# Reading the interface between a minibinder and a transglycosylase

The starting design was a 77-residue minibinder with four helices, set against a transglycosylase. All structures and outcomes here were computed rather than measured, and real binding may differ.

Target sequence: MNEIICDKCAATFTPDMIEIQNRVITQDEEHNDIIEQYYECPICGTHYTITITDRVQRIAIQKRRQLQTAVKNAIRARRPARAQTYKNKEKELADDIQARAKMLKEQYAEYTEE

Starting binder sequence: MNPKEFIEKWKKAAAKIGSEEAKELAKELEKKYEKAGADSEKAIKAMKNASEIFEATGGNLSSTELIILIMQVLKNL

Predicted complex (target, then binder):
Amino acid sequence: MNEIICDKCAATFTPDMIEIQNRVITQDEEHNDIIEQYYECPICGTHYTITITDRVQRIAIQKRRQLQTAVKNAIRARRPARAQTYKNKEKELADDIQARAKMLKEQYAEYTEE
Amino acid sequence: MNPKEFIEKWKKAAAKIGSEEAKELAKELEKKYEKAGADSEKAIKAMKNASEIFEATGGNLSSTELIILIMQVLKNL
Repeated sequence: MNEIICDKCAATFTPDMIEIQNRVITQDEEHNDIIEQYYECPICGTHYTITITDRVQRIAIQKRRQLQTAVKNAIRARRPARAQTYKNKEKELADDIQARAKMLKEQYAEYTEE
Repeated sequence: MNPKEFIEKWKKAAAKIGSEEAKELAKELEKKYEKAGADSEKAIKAMKNASEIFEATGGNLSSTELIILIMQVLKNL
């Protein structure tokens, strides 16, 4: 049984009771959407942010996908040095994505309180 | 990237976190996906949405978040 406890109301619920939601919480100075993915406690409605993305983060995610494909292609072509170069770049970008996800969640925390 | 590749990443994430519940759910998802669940538009959309969230966190999810994410797809199979 996969029980989750809401830290606000102390109710327990199961993950099947949850629907992850998306919303635009604001826009940056260039009018690009700042998007939140979140869920709510099905009992009391307490809001739980999973992640927040801006345009830079969305572009980085796409670039990471391209690097992952480039690694696979290099391995299939039997070019291990080339694959390692792309893998190093992919890891750097993955670390950047993770760090930015943390920063965005902190930076936009007040926008999720509405 | 195809859904099987993301399921493997989720299995690895569950192992890294040490969540047996997430490991079991990811294995259940893999079994159902292999059988028949991958062809519905609803299941494909759910997998795509879940994969985008996983990627947006950089793979840094709590065990609770990972369990919820996997369940979003399982509900649609």

Binder helix 4 lay across the target's I4, Y39 and the stretch from P15 to I20, with binder I68 among the nonpolar side chains and Q72 and K75 hydrogen-bonded to target backbone. Helix 3 ran past target Q37, T51, Q57, I61 and R65, while helices 1 and 2 reached target K72 and N2. This design was the first running best, and each mutant was made from the running best of its time.

## 1. M1E and Q72H

Binder M1 grazed target Q68, while Q72 rested on target I20 and hydrogen-bonded to the backbone of I18 and I20. What the pair produced was essentially unaltered predicted binding, and it was not kept. E1 had no stable contact, and H72 stayed against I20 without the hydrogen bonds, suggesting that these were dispensable here.

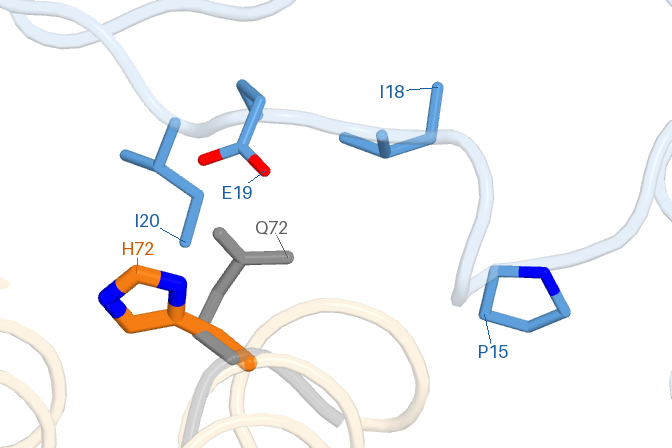
Q72H beside target I18, E19 and I20, with the old side chain gray, the new one orange and target residues blue. Here and below, any dashes link polar atoms that lie close in one sampled model; the text counts only contacts that most of the models share.

## 2. E21N and I68R

Binder E21 lay against target N2, and I68 sat among target I4, I18, I20 and Y39. Per the model, binding moved sharply downward, and the binder could no longer be placed reliably. Forcing a charge into a hydrophobic patch was the likeliest cause, although E21N was not tested separately.

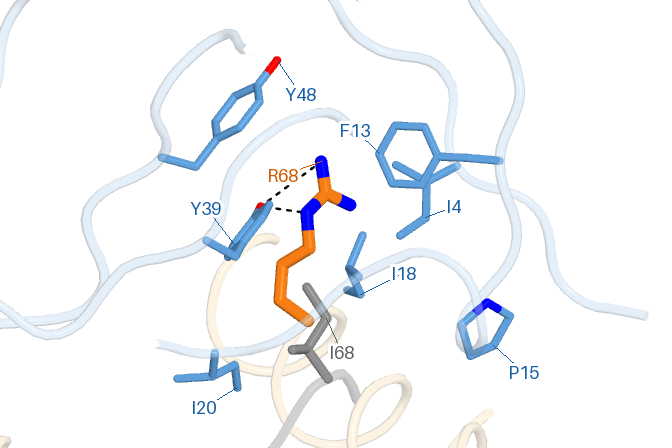
I68R among target I4, I18, I20 and Y39.

## 3. I53V and Q72R

Binder I53 touched target I20 and Q37, and Q72 held the backbone of the target's I18 and I20. This mutant was expected to bind far less tightly than the running best. V53 met target I50 instead, while R72 kept the I18 bond and paired with target E19. Helix 3 lost its contacts with target Q57 and I61, so one or both mutations may have unseated it.

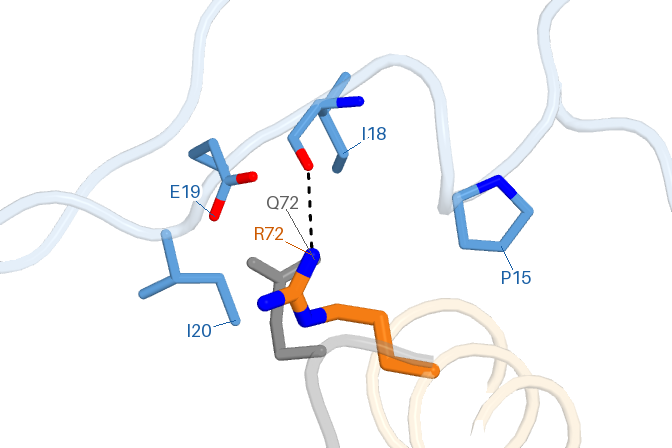
Q72R beside target I18, E19 and I20.

## 4. E5D and E21D

Binder E5 formed a salt bridge with target K72, and E21 leaned on target N2. The prediction placed this mutant above the starting design, making it the running best. Both aspartates kept the same partners. Shorter acids may lose less freedom on binding, but the contacts did not explain the gain or show which mutation mattered.

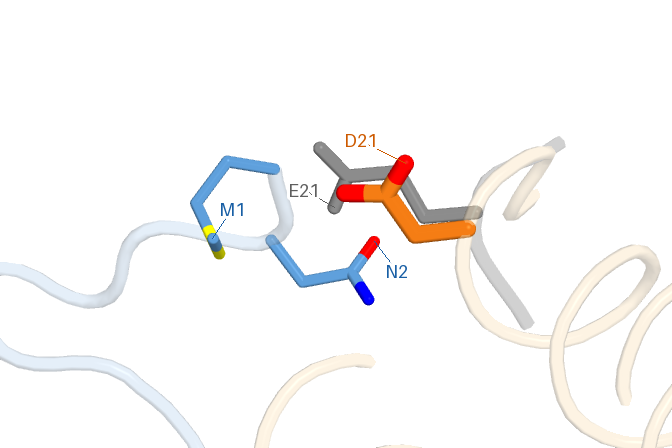
E21D beside target M1 and N2.

## 5. A56E and I67A

The backbone of binder A56 hydrogen-bonded to target Q57, and I67 rested on target P15. The result was a loss of predicted affinity. E56 kept the bond and reached target T53 and I61, while A67 only brushed P15, which binder I68 now touched. An acid beside a nonpolar side chain, or thinner cover over the proline, could have been responsible.

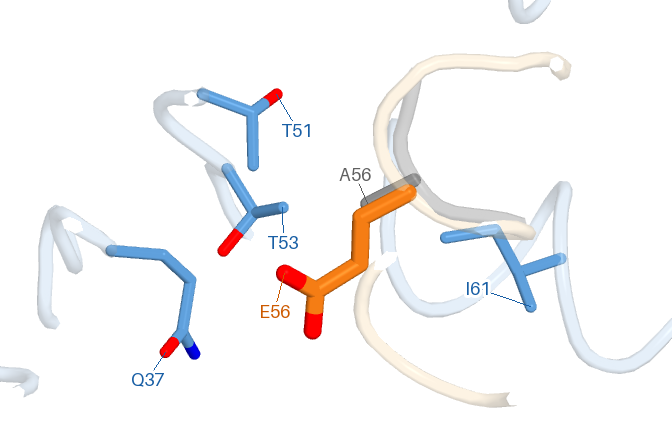
A56E near target Q37, T51, T53 and I61.

## 6. D21Y and M71W

Binder D21 touched target N2, and M71 lay over target P15 and D16. What these aromatics produced was weaker predicted binding. Y21 spread across target M1, N2 and P15, and W71 kept the methionine's partners. The added contact brought no net benefit, perhaps because rigid rings fitted this surface poorly.

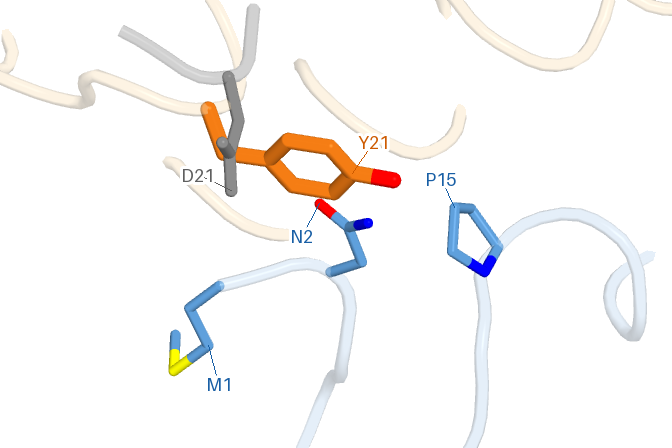
D21Y beside target M1, N2 and P15.

## 7. K9A and I67M

Binder K9 skimmed target Q68, and I67 covered target P15. Modelled binding moved neither up nor down appreciably, so the running best stood. A9 had no lasting contact, M67 and I68 both met P15, and binder Q72 lost its bond to target I18. Methionine seemed a fair nonpolar substitute for isoleucine.

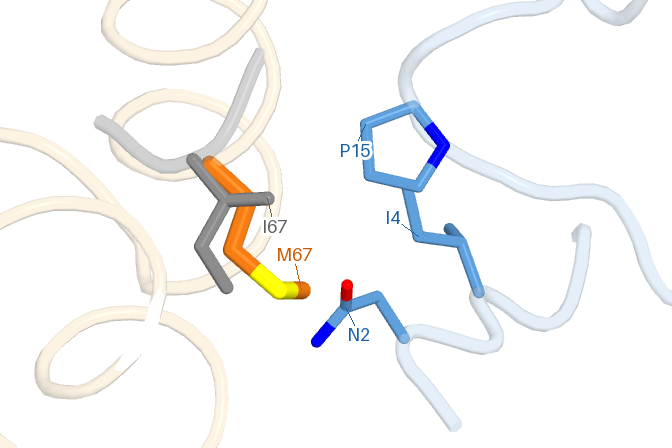
I67M near target N2, I4 and P15.

## 8. A50S and T57S

Binder A50 had no regular partner, whereas T57 sat against target T51. The mutant was expected to bind about as well as the running best and was not kept. S50 remained unengaged, and S57 lightly touched target T51, Q98 and A101. The threonine's methyl group apparently contributed little.

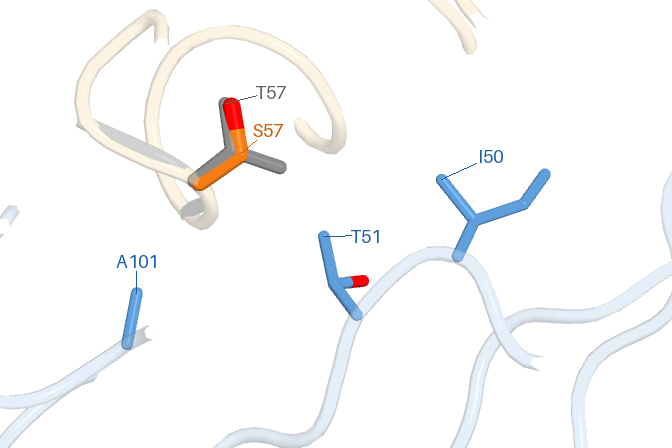
T57S near target I50, T51 and A101.

## 9. A56T and M71S

Binder A56 held target Q57 through a backbone hydrogen bond, and M71 covered target P15 and D16. The prediction put this mutant far below the running best. T56 kept its bond and added target T51, T53 and I61, but S71 lost D16, and binder Q72 lost its bond to target I20. Crowding at 56 and reduced nonpolar surface at 71 were both plausible causes.

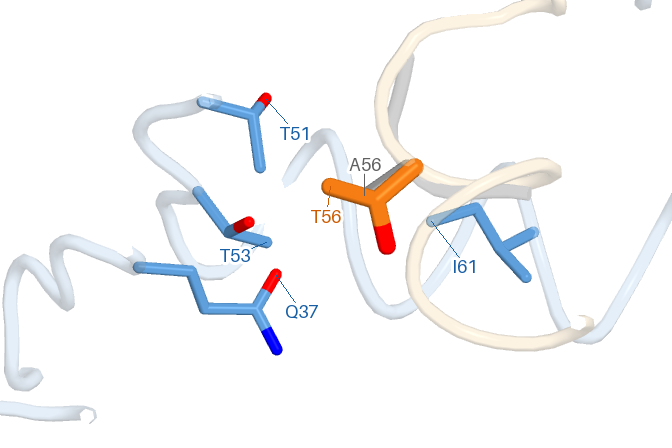
A56T near target Q37, T51, T53 and I61.

## 10. D21E and M71Q

Binder D21 met target N2, and M71 lay on target P15 and D16. Predicted affinity showed a large loss. Both new residues kept those partners, and binder L69 settled against target I20, so the contacts offered little explanation. Restoring E21 may have undone some of the earlier gain, and a polar amide may have suited the proline ring less than methionine did.

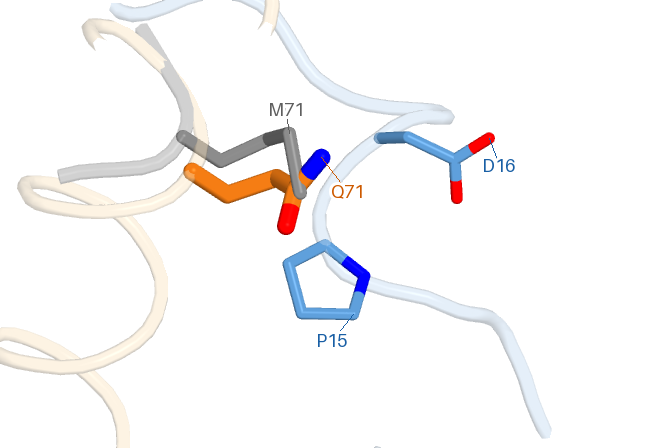
M71Q beside target P15 and D16.

## 11. D21S and L69A

Binder D21 rested on target N2, while L69 only grazed target I20. What the two smaller residues produced was weaker computed binding. S21 gained a hydrogen bond to N2, and A69 still grazed I20. The loss was not evident in these contacts, although leucine may have helped support helix 4 within the binder.

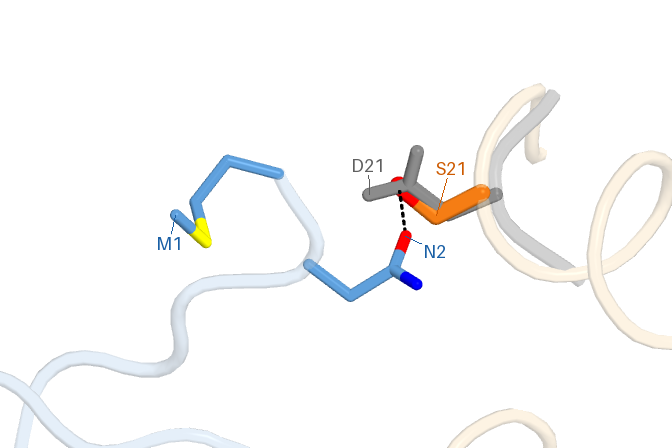
D21S beside target M1 and N2.

## 12. E52D and T57S

Binder E52 made glancing contact with target R65, and T57 lay against target T51. Per the model, binding stayed about where it was, and neither mutation was kept. D52 formed a salt bridge with R65, while S57 only brushed target T51 and A101. Since T57S had also been tolerated in mutant 8, the new bridge was probably worth little, as is common for ion pairs exposed to water.

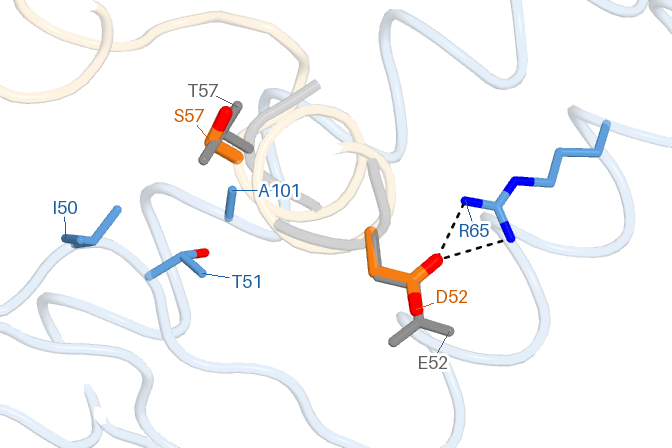
T57S and E52D with target I50, T51, R65 and A101.

## 13. E65N and I67Q

Binder E65 leaned on target I50, and I67 on target P15. This mutant was expected to bind roughly as well as the running best, which stayed in place. N65 retained I50, and Q67 skimmed target N2 and P15. Binder I68 again picked up P15, possibly compensating for the lighter contact at 67.

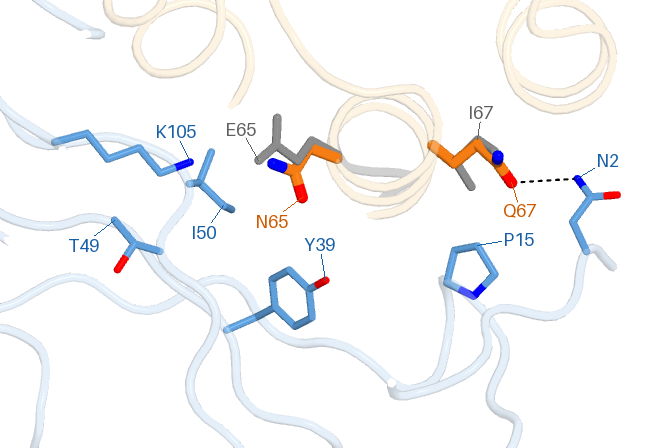
E65N and I67Q with target N2, P15, I50 and K105.

## 14. K9A and E52N

Binder K9 and E52 had only marginal contacts, with target Q68 and R65 respectively. The prediction placed the mutant above the running best, and both mutations were carried forward alongside D5 and D21. A9 had no stable partner, while N52 hydrogen-bonded to R65. A neutral amide may engage arginine at a lower desolvation cost than an acid. K9A had brought no gain when paired with I67M, which pointed toward N52 without isolating it.

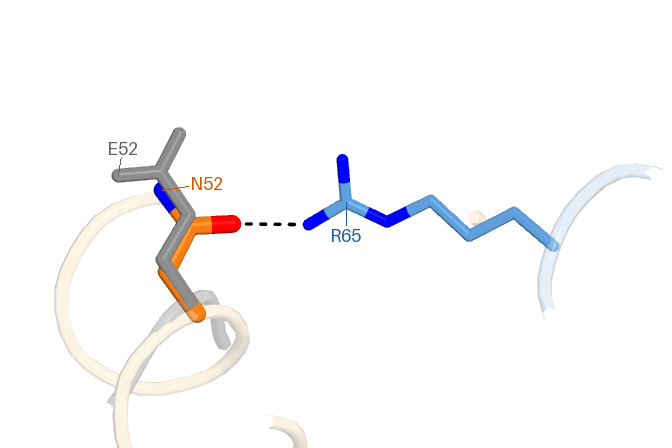
E52N beside target R65.

## 15. D5N and I68L

Binder D5 paired with target K72, and I68 nestled among target I4, I18, I20 and Y39. The outcome was a predicted affinity loss. N5 scarcely reached K72, and L68 traded I20 for target P15. Binder I53 also lost I20, and E65 lost a salt bridge to target K105. Either the missing charge or leucine's different branching could have accounted for the decline.

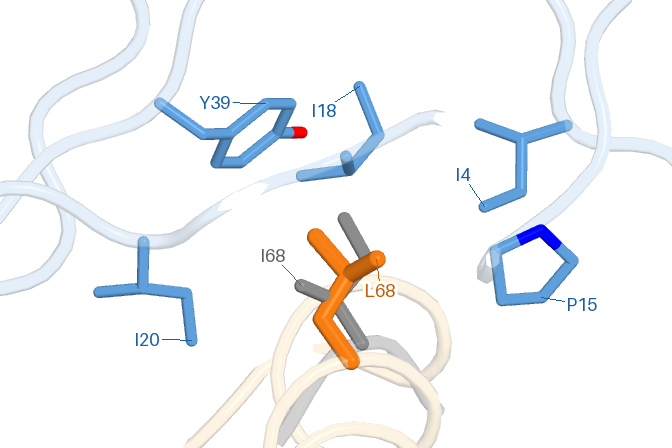
I68L among target I4, P15, I18, I20 and Y39.

## 16. T57H and E65L

Binder T57 touched target T51, while E65 lay on target I50 and bridged to K105. What this pair produced was much weaker predicted binding. H57 moved to I50 and bonded to its backbone, and L65 kept I50 but lost the bridge. Despite new contacts elsewhere, binder A56 lost target Q57 and binder L25 lost target N2. With E65N tolerated earlier, the bulky histidine displacing helix 3 seemed a likelier cause than charge loss alone.

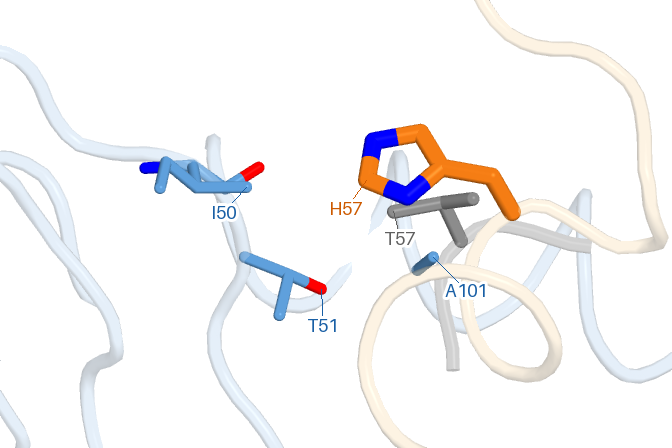
T57H near target I50, T51 and A101.

## 17. L25V and L69H

Binder L25 rested against target N2, and L69 just reached target I20. Modelled binding moved steeply downward, with no dependable placement from which to read contacts. Both mutants that replaced L69 had fared worse, consistent with a structural role for this leucine, but each carried a second mutation, and valine is itself a poor helix former.

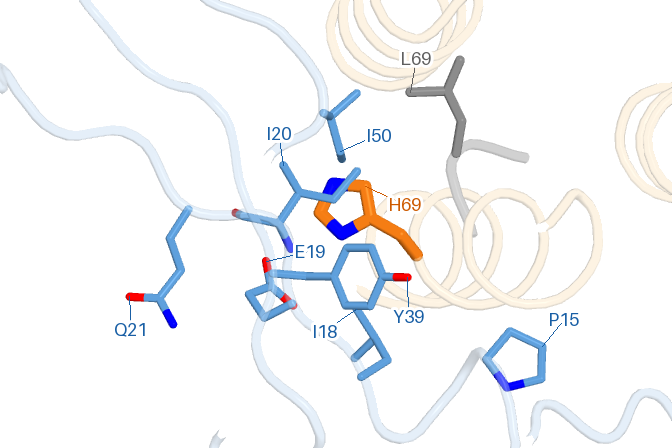
L69H laid onto the earlier design's pose, near target I18, I20, Y39 and I50.

## 18. M1Q and T64A

Binder M1 brushed target Q68, and T64 sat on target I4. The mutant was expected to bind about as tightly as the running best and was not kept. Q1 lay against target R65, while A64 made only light contact with target I4 and Y39. Both positions seemed permissive, though opposing effects could have cancelled.

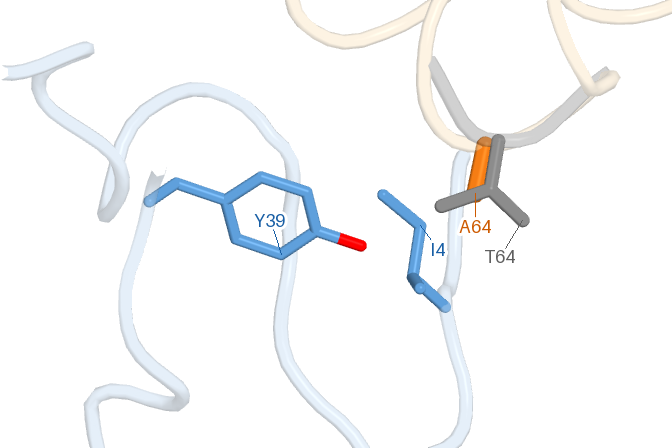
T64A beside target I4 and Y39.

## The best design

Mutant 14 was the overall best, carrying E5D, K9A, E21D and E52N. It was predicted to bind better than the start, with a confidently modelled interface. Binder D5 paired with target K72, D21 hydrogen-bonded to target N2, and N52 to target R65, while the helix 4 sequence was unchanged.

Final binder sequence: MNPKDFIEAWKKAAAKIGSEDAKELAKELEKKYEKAGADSEKAIKAMKNASNIFEATGGNLSSTELIILIMQVLKNL

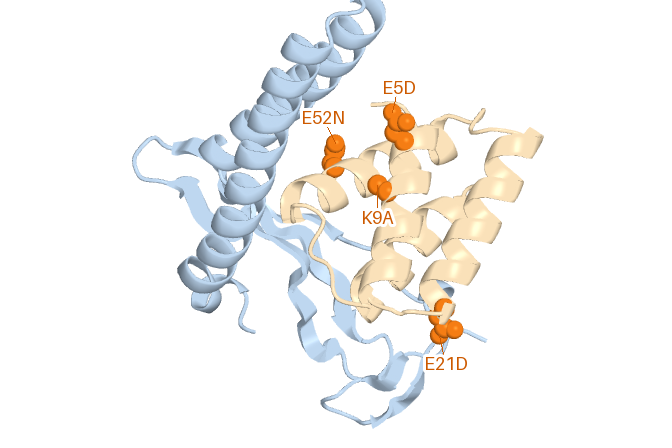
The final complex, with the target pale blue, the binder pale orange and side chains that differ from the start as orange spheres.

## What this target wants

The predictions favored a preserved hydrophobic center, although paired mutations made every single-position preference an inference. That center comprised binder I68 against target I4, I18, I20 and Y39, I53 against target I20 and Q37, and a flexible, nonpolar M71 over target P15, with leucine retained at 69. Binder Q72 and K75 bonded to the neighboring target backbone, though histidine was tolerated at 72. Along helix 3, small residues were favored near the target's T51 strand: alanine at 56, and threonine or serine at 57.

Around this center, the predictions favored short polar side chains, with aspartates at binder 5 and 21 facing target K72 and N2, and asparagine at 52 facing target R65. Binder positions 1, 9, 50, 64 and 67 offered some latitude, and 65 accepted asparagine. The changes to avoid were charge or altered branching at 68, added bulk at 56 or 57, polar or aromatic replacements at 71, and loss of L69. Extra contacts alone were a poor guide, since several mutants gained them while losing predicted affinity.